The target was a nitroreductase from Streptomyces.

Target sequence: MTAVGNSWLLRHWGPRLLPPLDLLAHRFTRSRWMPSRMLSSTAVLRTTRRDGTPHLTPLIAGQDTSGRFLVMATNFGRRHHPAWSCHLLRDPHAVIDWQGASIPVHAHLLTARQQEEARYRILEVMPVFDEYVRHSGRHVRVFSLTPAADPGGR

Starting binder sequence: SFTDYARRRLERNLRRAERRGNEEAAEAYRALIQLVDIVAEMEAALDGEDDPEAYDFPNFIMVLVMVQNHAVVKQEALDDQ

Predicted structure:
């Protein structure tokens, strides 16, 4: 598993991470803990860095009945915006890996009014949203990701 | 802080599992608390870092914590039926 690459954090904290991760992985493979609904809320978002290289981010997403996705740039309450949200502002074309499919999408940053209109849905996807906003001390970006038609959609 | 919040939620879940004698769940919650504590250490080490991608790794760990916590809670509920 090298999704985060050779970051100095992995090299420094890797040995301390292994015992709890090994325990959870063992229980995962032998456990009844994997309901299909829980797996269906996890996505991997592929955005484009400034230099054109892909950046992959695992995150929680919600899909509506029209097939659009909702993702929230809470960064777990940190003051800094997550990298993927900055990438989407520069280049709104992305790919979301969702339930085994890679879906090209186009990101739309919700305005404050649109966030208010979507509040029920935001809280359904992430019930702790307000807590993260409070701790972050910033406006939290929320994106609607609309599936794009290929081949011109990317 | 968010890690304080996450830790408190996991501690409640751990105490519940211990009261009910569900050692399988209790072991999982203890492992999740260890991960949150390590993330808190990473957060402290990253204080003042400007590169947004520097937070990718602790964020990845926190996604794993959230997903696994939900799975353990759901399994506990099924075990109680």

All structures and outcomes described here were predicted by a structural model and, although plausible, were not verified by experiment.

The first round tested E49->Y, which was predicted to bind about as well as the template (the best design so far, initially the starting binder). E49, in a binder loop, had no stable contact with the target, and tyrosine only grazed target H80. Binder F57 and F60 also lost touch with target V4. The change was not kept.

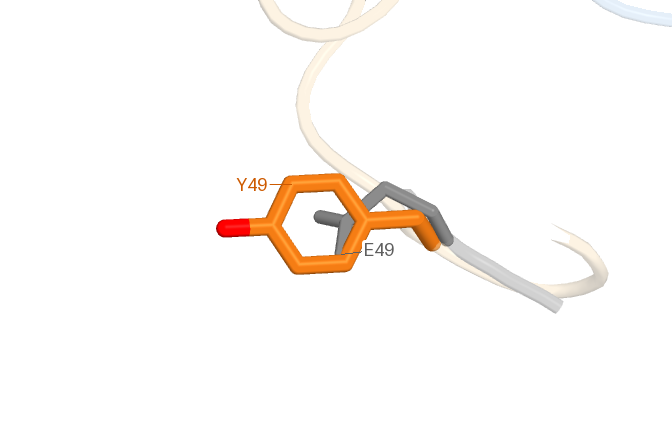
Binder E49->Y, with no target residue near enough to draw; in the close-ups, old side chains are gray, new ones orange and target residues blue. These views use one predicted model apiece and draw its polar contacts as dashes; a bond that most other predictions lack is treated as absent in the text.

After A45->D + P58->V, predicted affinity increased relative to the template. Position 45, in binder helix 2, lay against target W13 before and after. In helix 3, P58 had brushed target L9 and R78, and valine brushed only R78. The binder shifted on the target, gaining a salt bridge from its R9 to target E131 while its M42 left target L9 and L17. Removing a proline may have relaxed helix 3, but neither change was tested alone. This variant became the template.

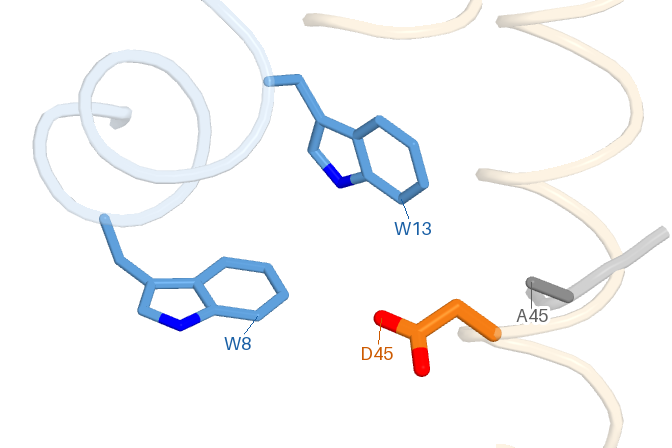
Binder A45->D beside target W8 and W13.

For P52->R + D56->N + M66->L, all in helix 3, the computed standing was far below the template. Binder P52 had rested against target H80 and A83, and M66 against V128. Binder D56 had hydrogen-bonded to target H55 and the backbone of A83 and W84. The model could not place the variant reliably, so its new contacts were unknown and no single change could be blamed. The set was discarded.

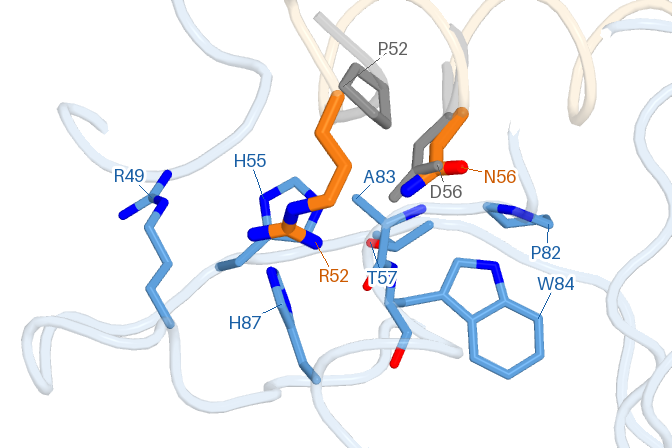
Binder D56->N and P52->R, overlaid on the earlier pose, with target R49, H55, T57, P82, A83, W84 and H87.

The effect of F2->L + I38->T was a large drop in predicted binding. In binder helix 1, F2 had touched target F76 and H135, whereas leucine touched F76 and R78. In helix 2, I38 had spanned target W13, R16 and L17, but the smaller, more polar threonine reached only L17. Binder D56 also lost its backbone hydrogen bonds. Poorer coverage of a largely nonpolar patch may have contributed, and the template was retained.

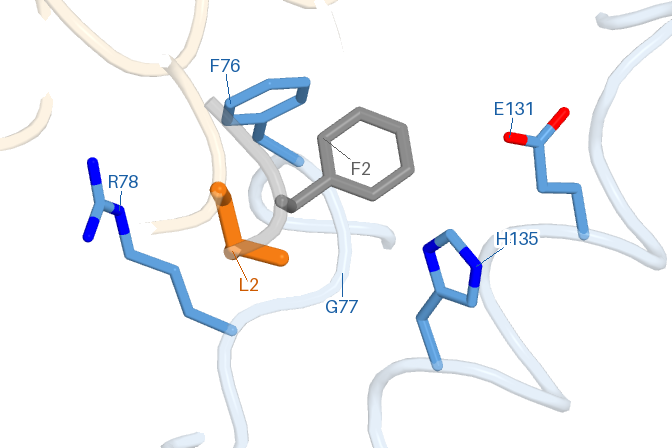
Binder F2->L with target F76, G77, R78, E131 and H135.

The I38->L variant was expected to bind about as tightly as the template. Leucine preserved the contacts with target W13, R16 and L17. Together with the previous round, this suggested that nonpolar bulk mattered more here than the exact branching of the side chain. I38 was retained.

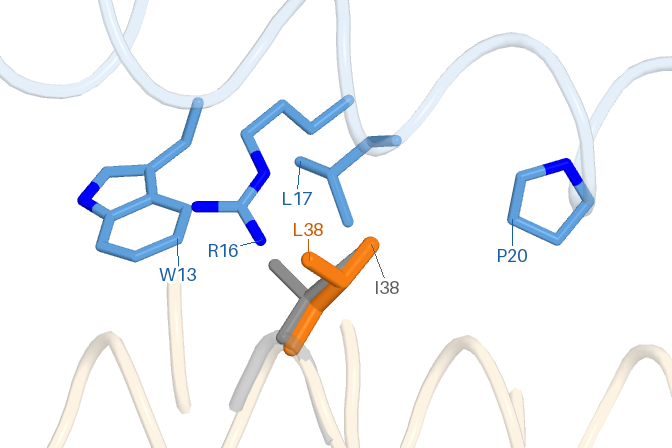
Binder I38->L with target W13, R16, L17 and P20.

With V63->D, modelled affinity rose above that of the template. This helix 3 valine had sat against target I60, F76 and M126. Aspartate kept the M126 contact and formed hydrogen bonds to target T74 and Y132. Burying a carboxylate is usually costly, but these hydroxyl groups probably compensated by supplying partners that valine could not use. Although binder R9 and E43 lost their salt bridges, the change was carried forward.

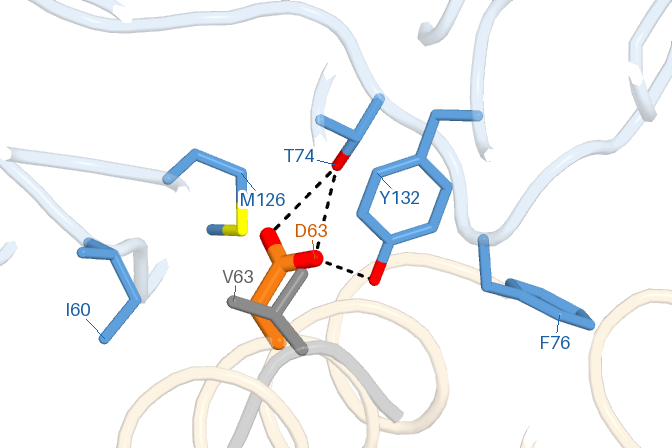
Binder V63->D among target I60, T74, F76, M126 and Y132.

The pair F2->Q + E53->H ranked below the template in predicted binding. Binder F2 had contacted target F76, E131, Y132 and H135; glutamine kept F76 and H135 and hydrogen-bonded to the F76 backbone. In helix 3, E53 had formed a salt bridge with target R49 and a hydrogen bond with H55, which histidine exchanged for a bond to the A83 backbone. The new bonds apparently did not repay the lost packing and charge pairing, and neither change was kept.

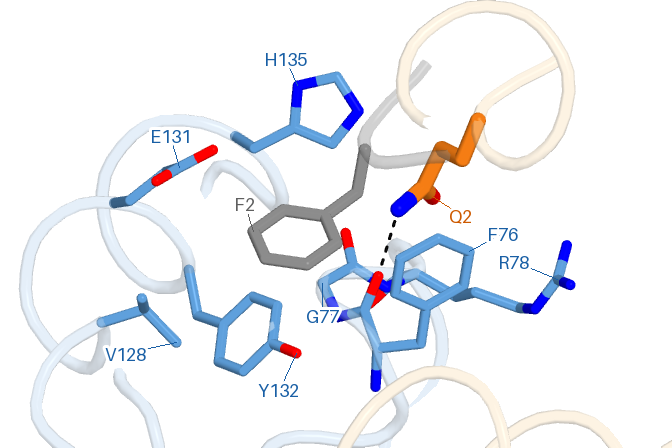
Binder F2->Q with target F76, G77, R78, V128, E131, Y132 and H135.

What F2->Y + M42->D + F57->I did was sharply reduce computed binding. Tyrosine kept the contacts of binder F2 except that with target E131. Aspartate at helix 2 position 42 still lay against target W13 and added a salt bridge to R16. In helix 3, F57 had covered target L9, L10 and L17, while isoleucine reached only L17. Placing charge beside this hydrophobic patch while covering less of it was a plausible cause. The set was dropped.

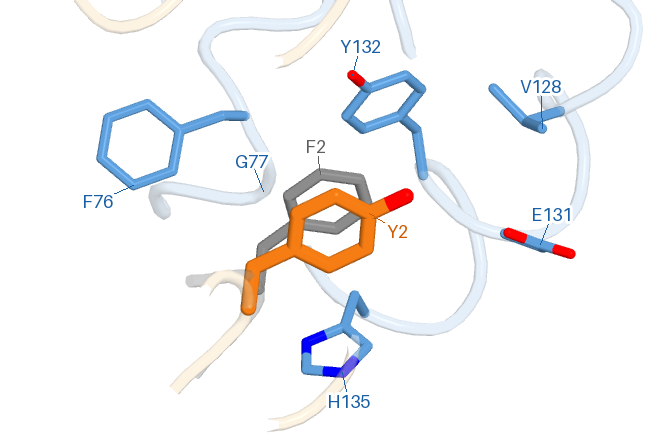
Binder F2->Y with target F76, G77, V128, E131, Y132 and H135.

The M66->R variant was predicted to bind far less tightly than the template. Methionine had rested against target V128; arginine instead lay along F76 and Y132 and formed a salt bridge with E131. Meanwhile, binder F2 and Y5 lost their packing with target E131, and binder E43 left target F76. The long, charged side chain may have disturbed its neighbours and been costly to bury, despite finding a partner. M66 was retained.

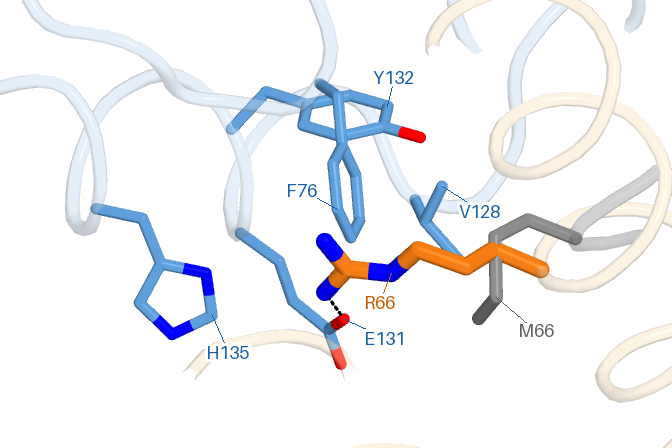
Binder M66->R with target F76, V128, E131, Y132 and H135.

Following L32->Y + M42->F + E43->M, all in helix 2, predicted affinity was roughly maintained. Binder positions 32 and 43 still met target L24 and F76, respectively. Phenylalanine extended the reach of position 42 from target W13 to L9, L10 and L17, but binder A31 and Q34 lost contact with target P20. Gains at one end of the helix may have been offset at the other, and the template was unchanged.

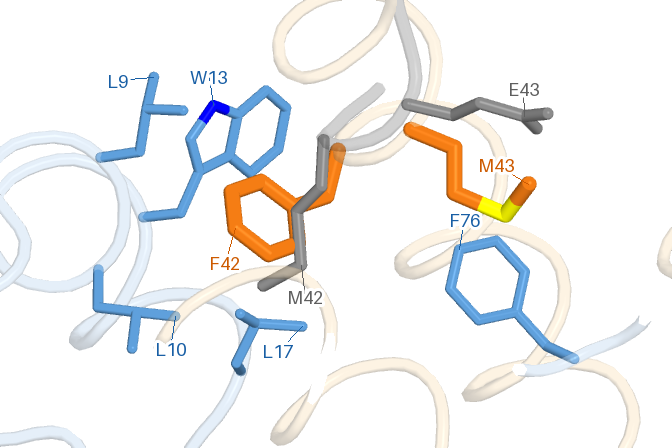
Binder M42->F and E43->M with target L9, L10, W13, L17 and F76.

The set F2->L + L32->F + Y55->P stood about level with the template in the predictions. Leucine at binder position 2 kept target F76, Y132 and H135, and phenylalanine at 32 added target M34 to L24. In helix 3, Y55 had lain against target F76 and R78, whereas proline merely skimmed R78. Tolerance of F2->L here pointed toward I38->T in the earlier loss, although the template and accompanying changes differed. The set was not adopted.

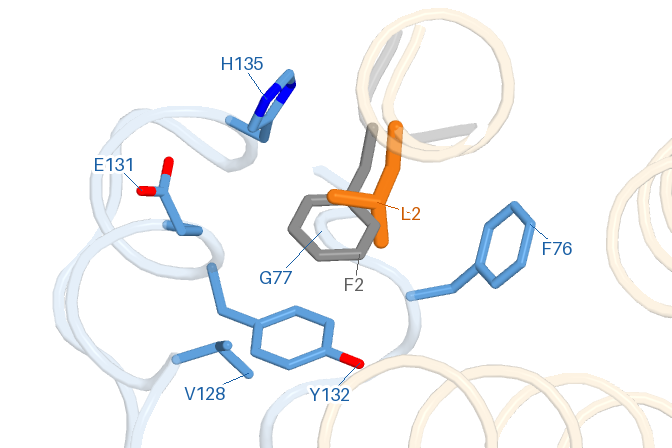
Binder F2->L with target F76, G77, V128, E131, Y132 and H135.

The effect of D56->N + D63->E was to weaken predicted binding. Asparagine kept the hydrogen bond from binder position 56 to target H55 but lost that to T57. Glutamate at 63 still bonded to target T74 but exchanged Y132 for the I60 backbone. The charge of D56 and the short reach of D63 may each have suited these polar partners, though the round could not separate them. Both aspartates were retained.

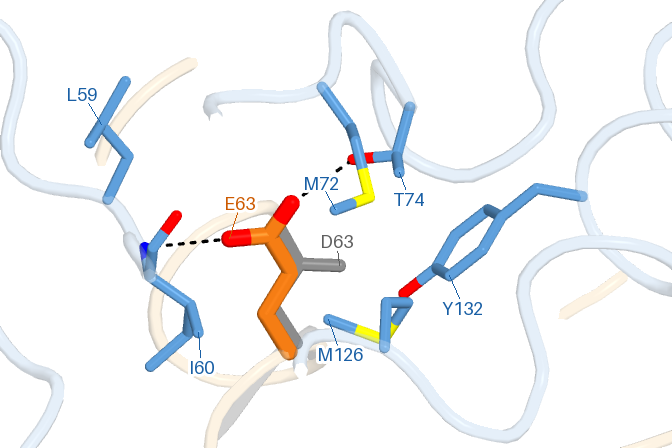
Binder D63->E with target L59, I60, M72, T74, M126 and Y132.

The F2->M + A28->K + F60->W variant was expected to bind about as well as the template. Methionine, like leucine, held target F76, Y132 and H135. In helix 2, A28 had only skirted target L24, while lysine reached F28 and W33. In helix 3, tryptophan kept the contacts of F60 with target T42, P58 and L59 and added a hydrogen bond to T42. The added contacts brought no clear net gain, and the set was not kept.

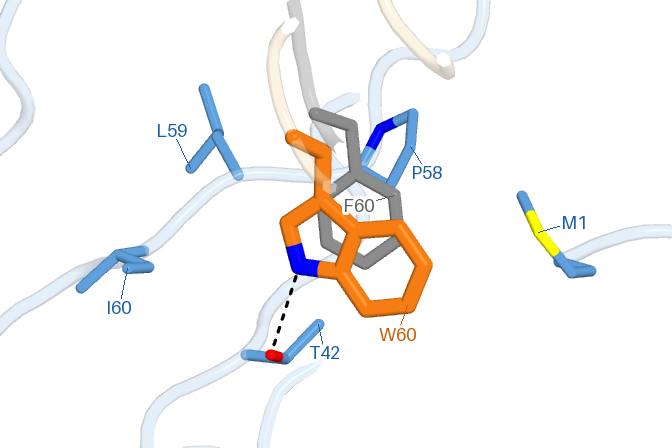
Binder F60->W with target M1, T42, P58, L59 and I60.

After A25->I + A31->P + F60->W, computed affinity exceeded that of the template. In helix 2, A25 had no lasting target contact, whereas isoleucine reached target W33. Proline at 31 added target L23 to the P20 and L24 contacts of alanine. Binder W60 again hydrogen-bonded to target T42, using a ring NH that phenylalanine lacks. Broader nonpolar coverage probably helped, but no change was isolated. All three entered the template.

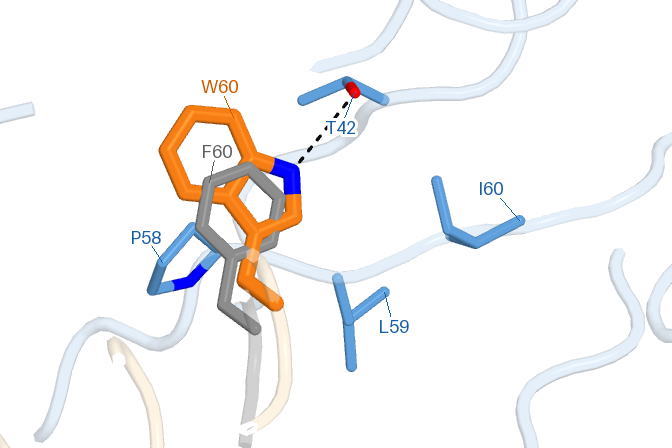
Binder F60->W with target T42, P58, L59 and I60.

For W60->F + Q68->Y, the predicted standing was below the template. Phenylalanine preserved the packing at binder position 60 but gave up the hydrogen bond to target T42. In helix 3, Q68 had lain against target F28, P35 and M38, whereas tyrosine met F28 and L39. The result was consistent with a useful W60 bond, but the altered fit at 68 could equally have been responsible. Both changes were dropped.

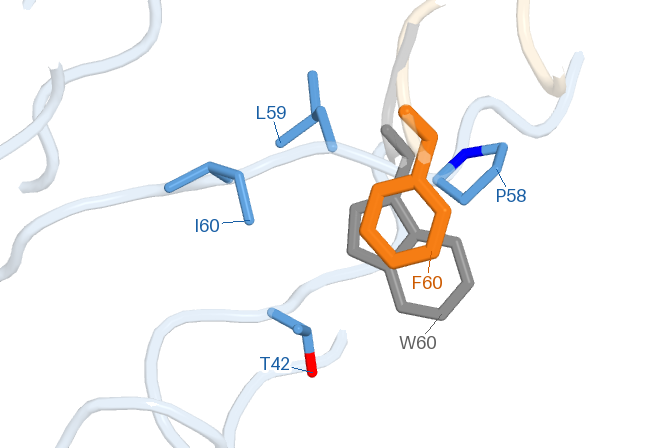
Binder W60->F with target T42, P58, L59 and I60.

What P52->S + E53->R + Q68->E did was greatly reduce modelled binding. Binder P52 had rested on target A83, while serine made only glancing contact with A83 and H55. Arginine at 53 replaced the salt bridge to target R49 with a close approach of positive charges. Glutamate at 68 hydrogen-bonded to target S36 but left F28, P35 and M38. Charge repulsion was a likely contributor, alongside the lost packing. The template was kept.

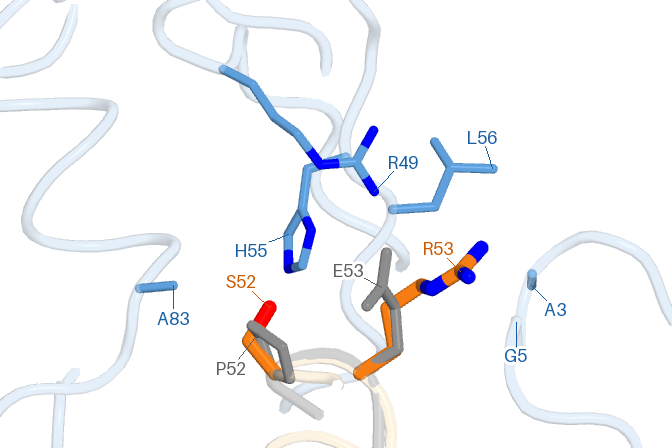
Binder E53->R and P52->S with target A3, G5, R49, H55, L56 and A83.

The L46->F + Y55->F + V58->L variant was predicted to bind less tightly than the template. In helix 2, L46 had no consistent target contact, and phenylalanine reached target L9. Binder position 55 still met target F76 and R78, and 58 still met F76. These local contacts did not explain the decline, although binder F2 lost target V128 and E131, and binder E27 lost target R27. The set was not adopted.

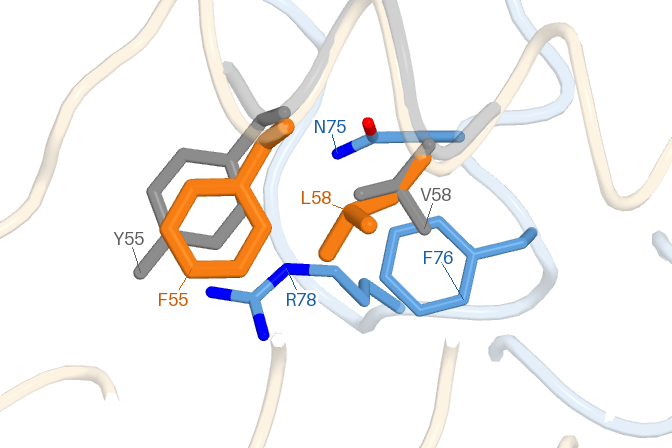
Binder Y55->F and V58->L with target N75, F76 and R78.

The best design overall came from round 14 and carried A25->I + A31->P + A45->D + P58->V + F60->W + V63->D. Its predicted binding was far better than that of the starting binder, and its interface was modelled with confidence.

Final binder sequence: SFTDYARRRLERNLRRAERRGNEEIAEAYRPLIQLVDIVAEMEADLDGEDDPEAYDFVNWIMDLVMVQNHAVVKQEALDDQ

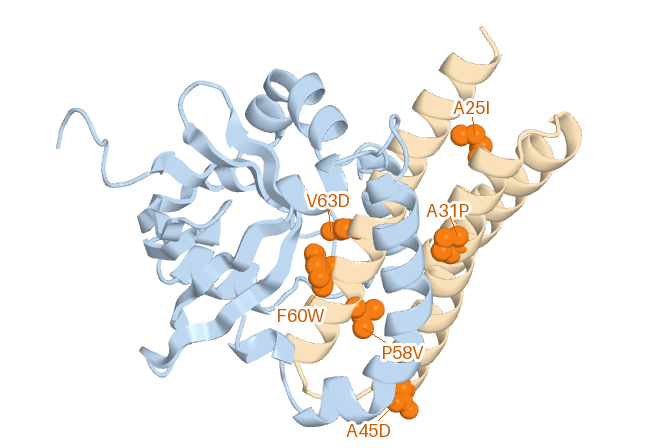
The final complex, with the target pale blue, the binder pale orange and side chains differing from the start shown as orange spheres.

The predictions favored a broadly nonpolar interface with a few well-placed polar groups. Against the target stretch from L9 to W33, the binder presented I25, P31, L32, L35, I38, M42 and F57, with leucine an equal alternative at 38. Target F76 was surrounded by binder F2, E43, Y55, V58, N59 and M62, and leucine or methionine was tolerated at position 2 in combination with other changes.

The clearest polar preference was for aspartate at binder position 63, bridging target T74 and Y132. Better designs also retained E53 opposite target R49, D56 beside target H55 and T57, and Q68 against target F28, P35 and M38, and the best had W60 bonded to target T42, although none of these was tested alone.

The predictions argued most directly against arginine in place of binder M66. From combined changes, they also disfavored positive charge facing target R49, small polar or acidic residues at binder positions 38 and 42, and a smaller side chain at 57. A new salt bridge or hydrogen bond was not enough on its own, and the predictions favored designs that added one while keeping the target's nonpolar surfaces covered.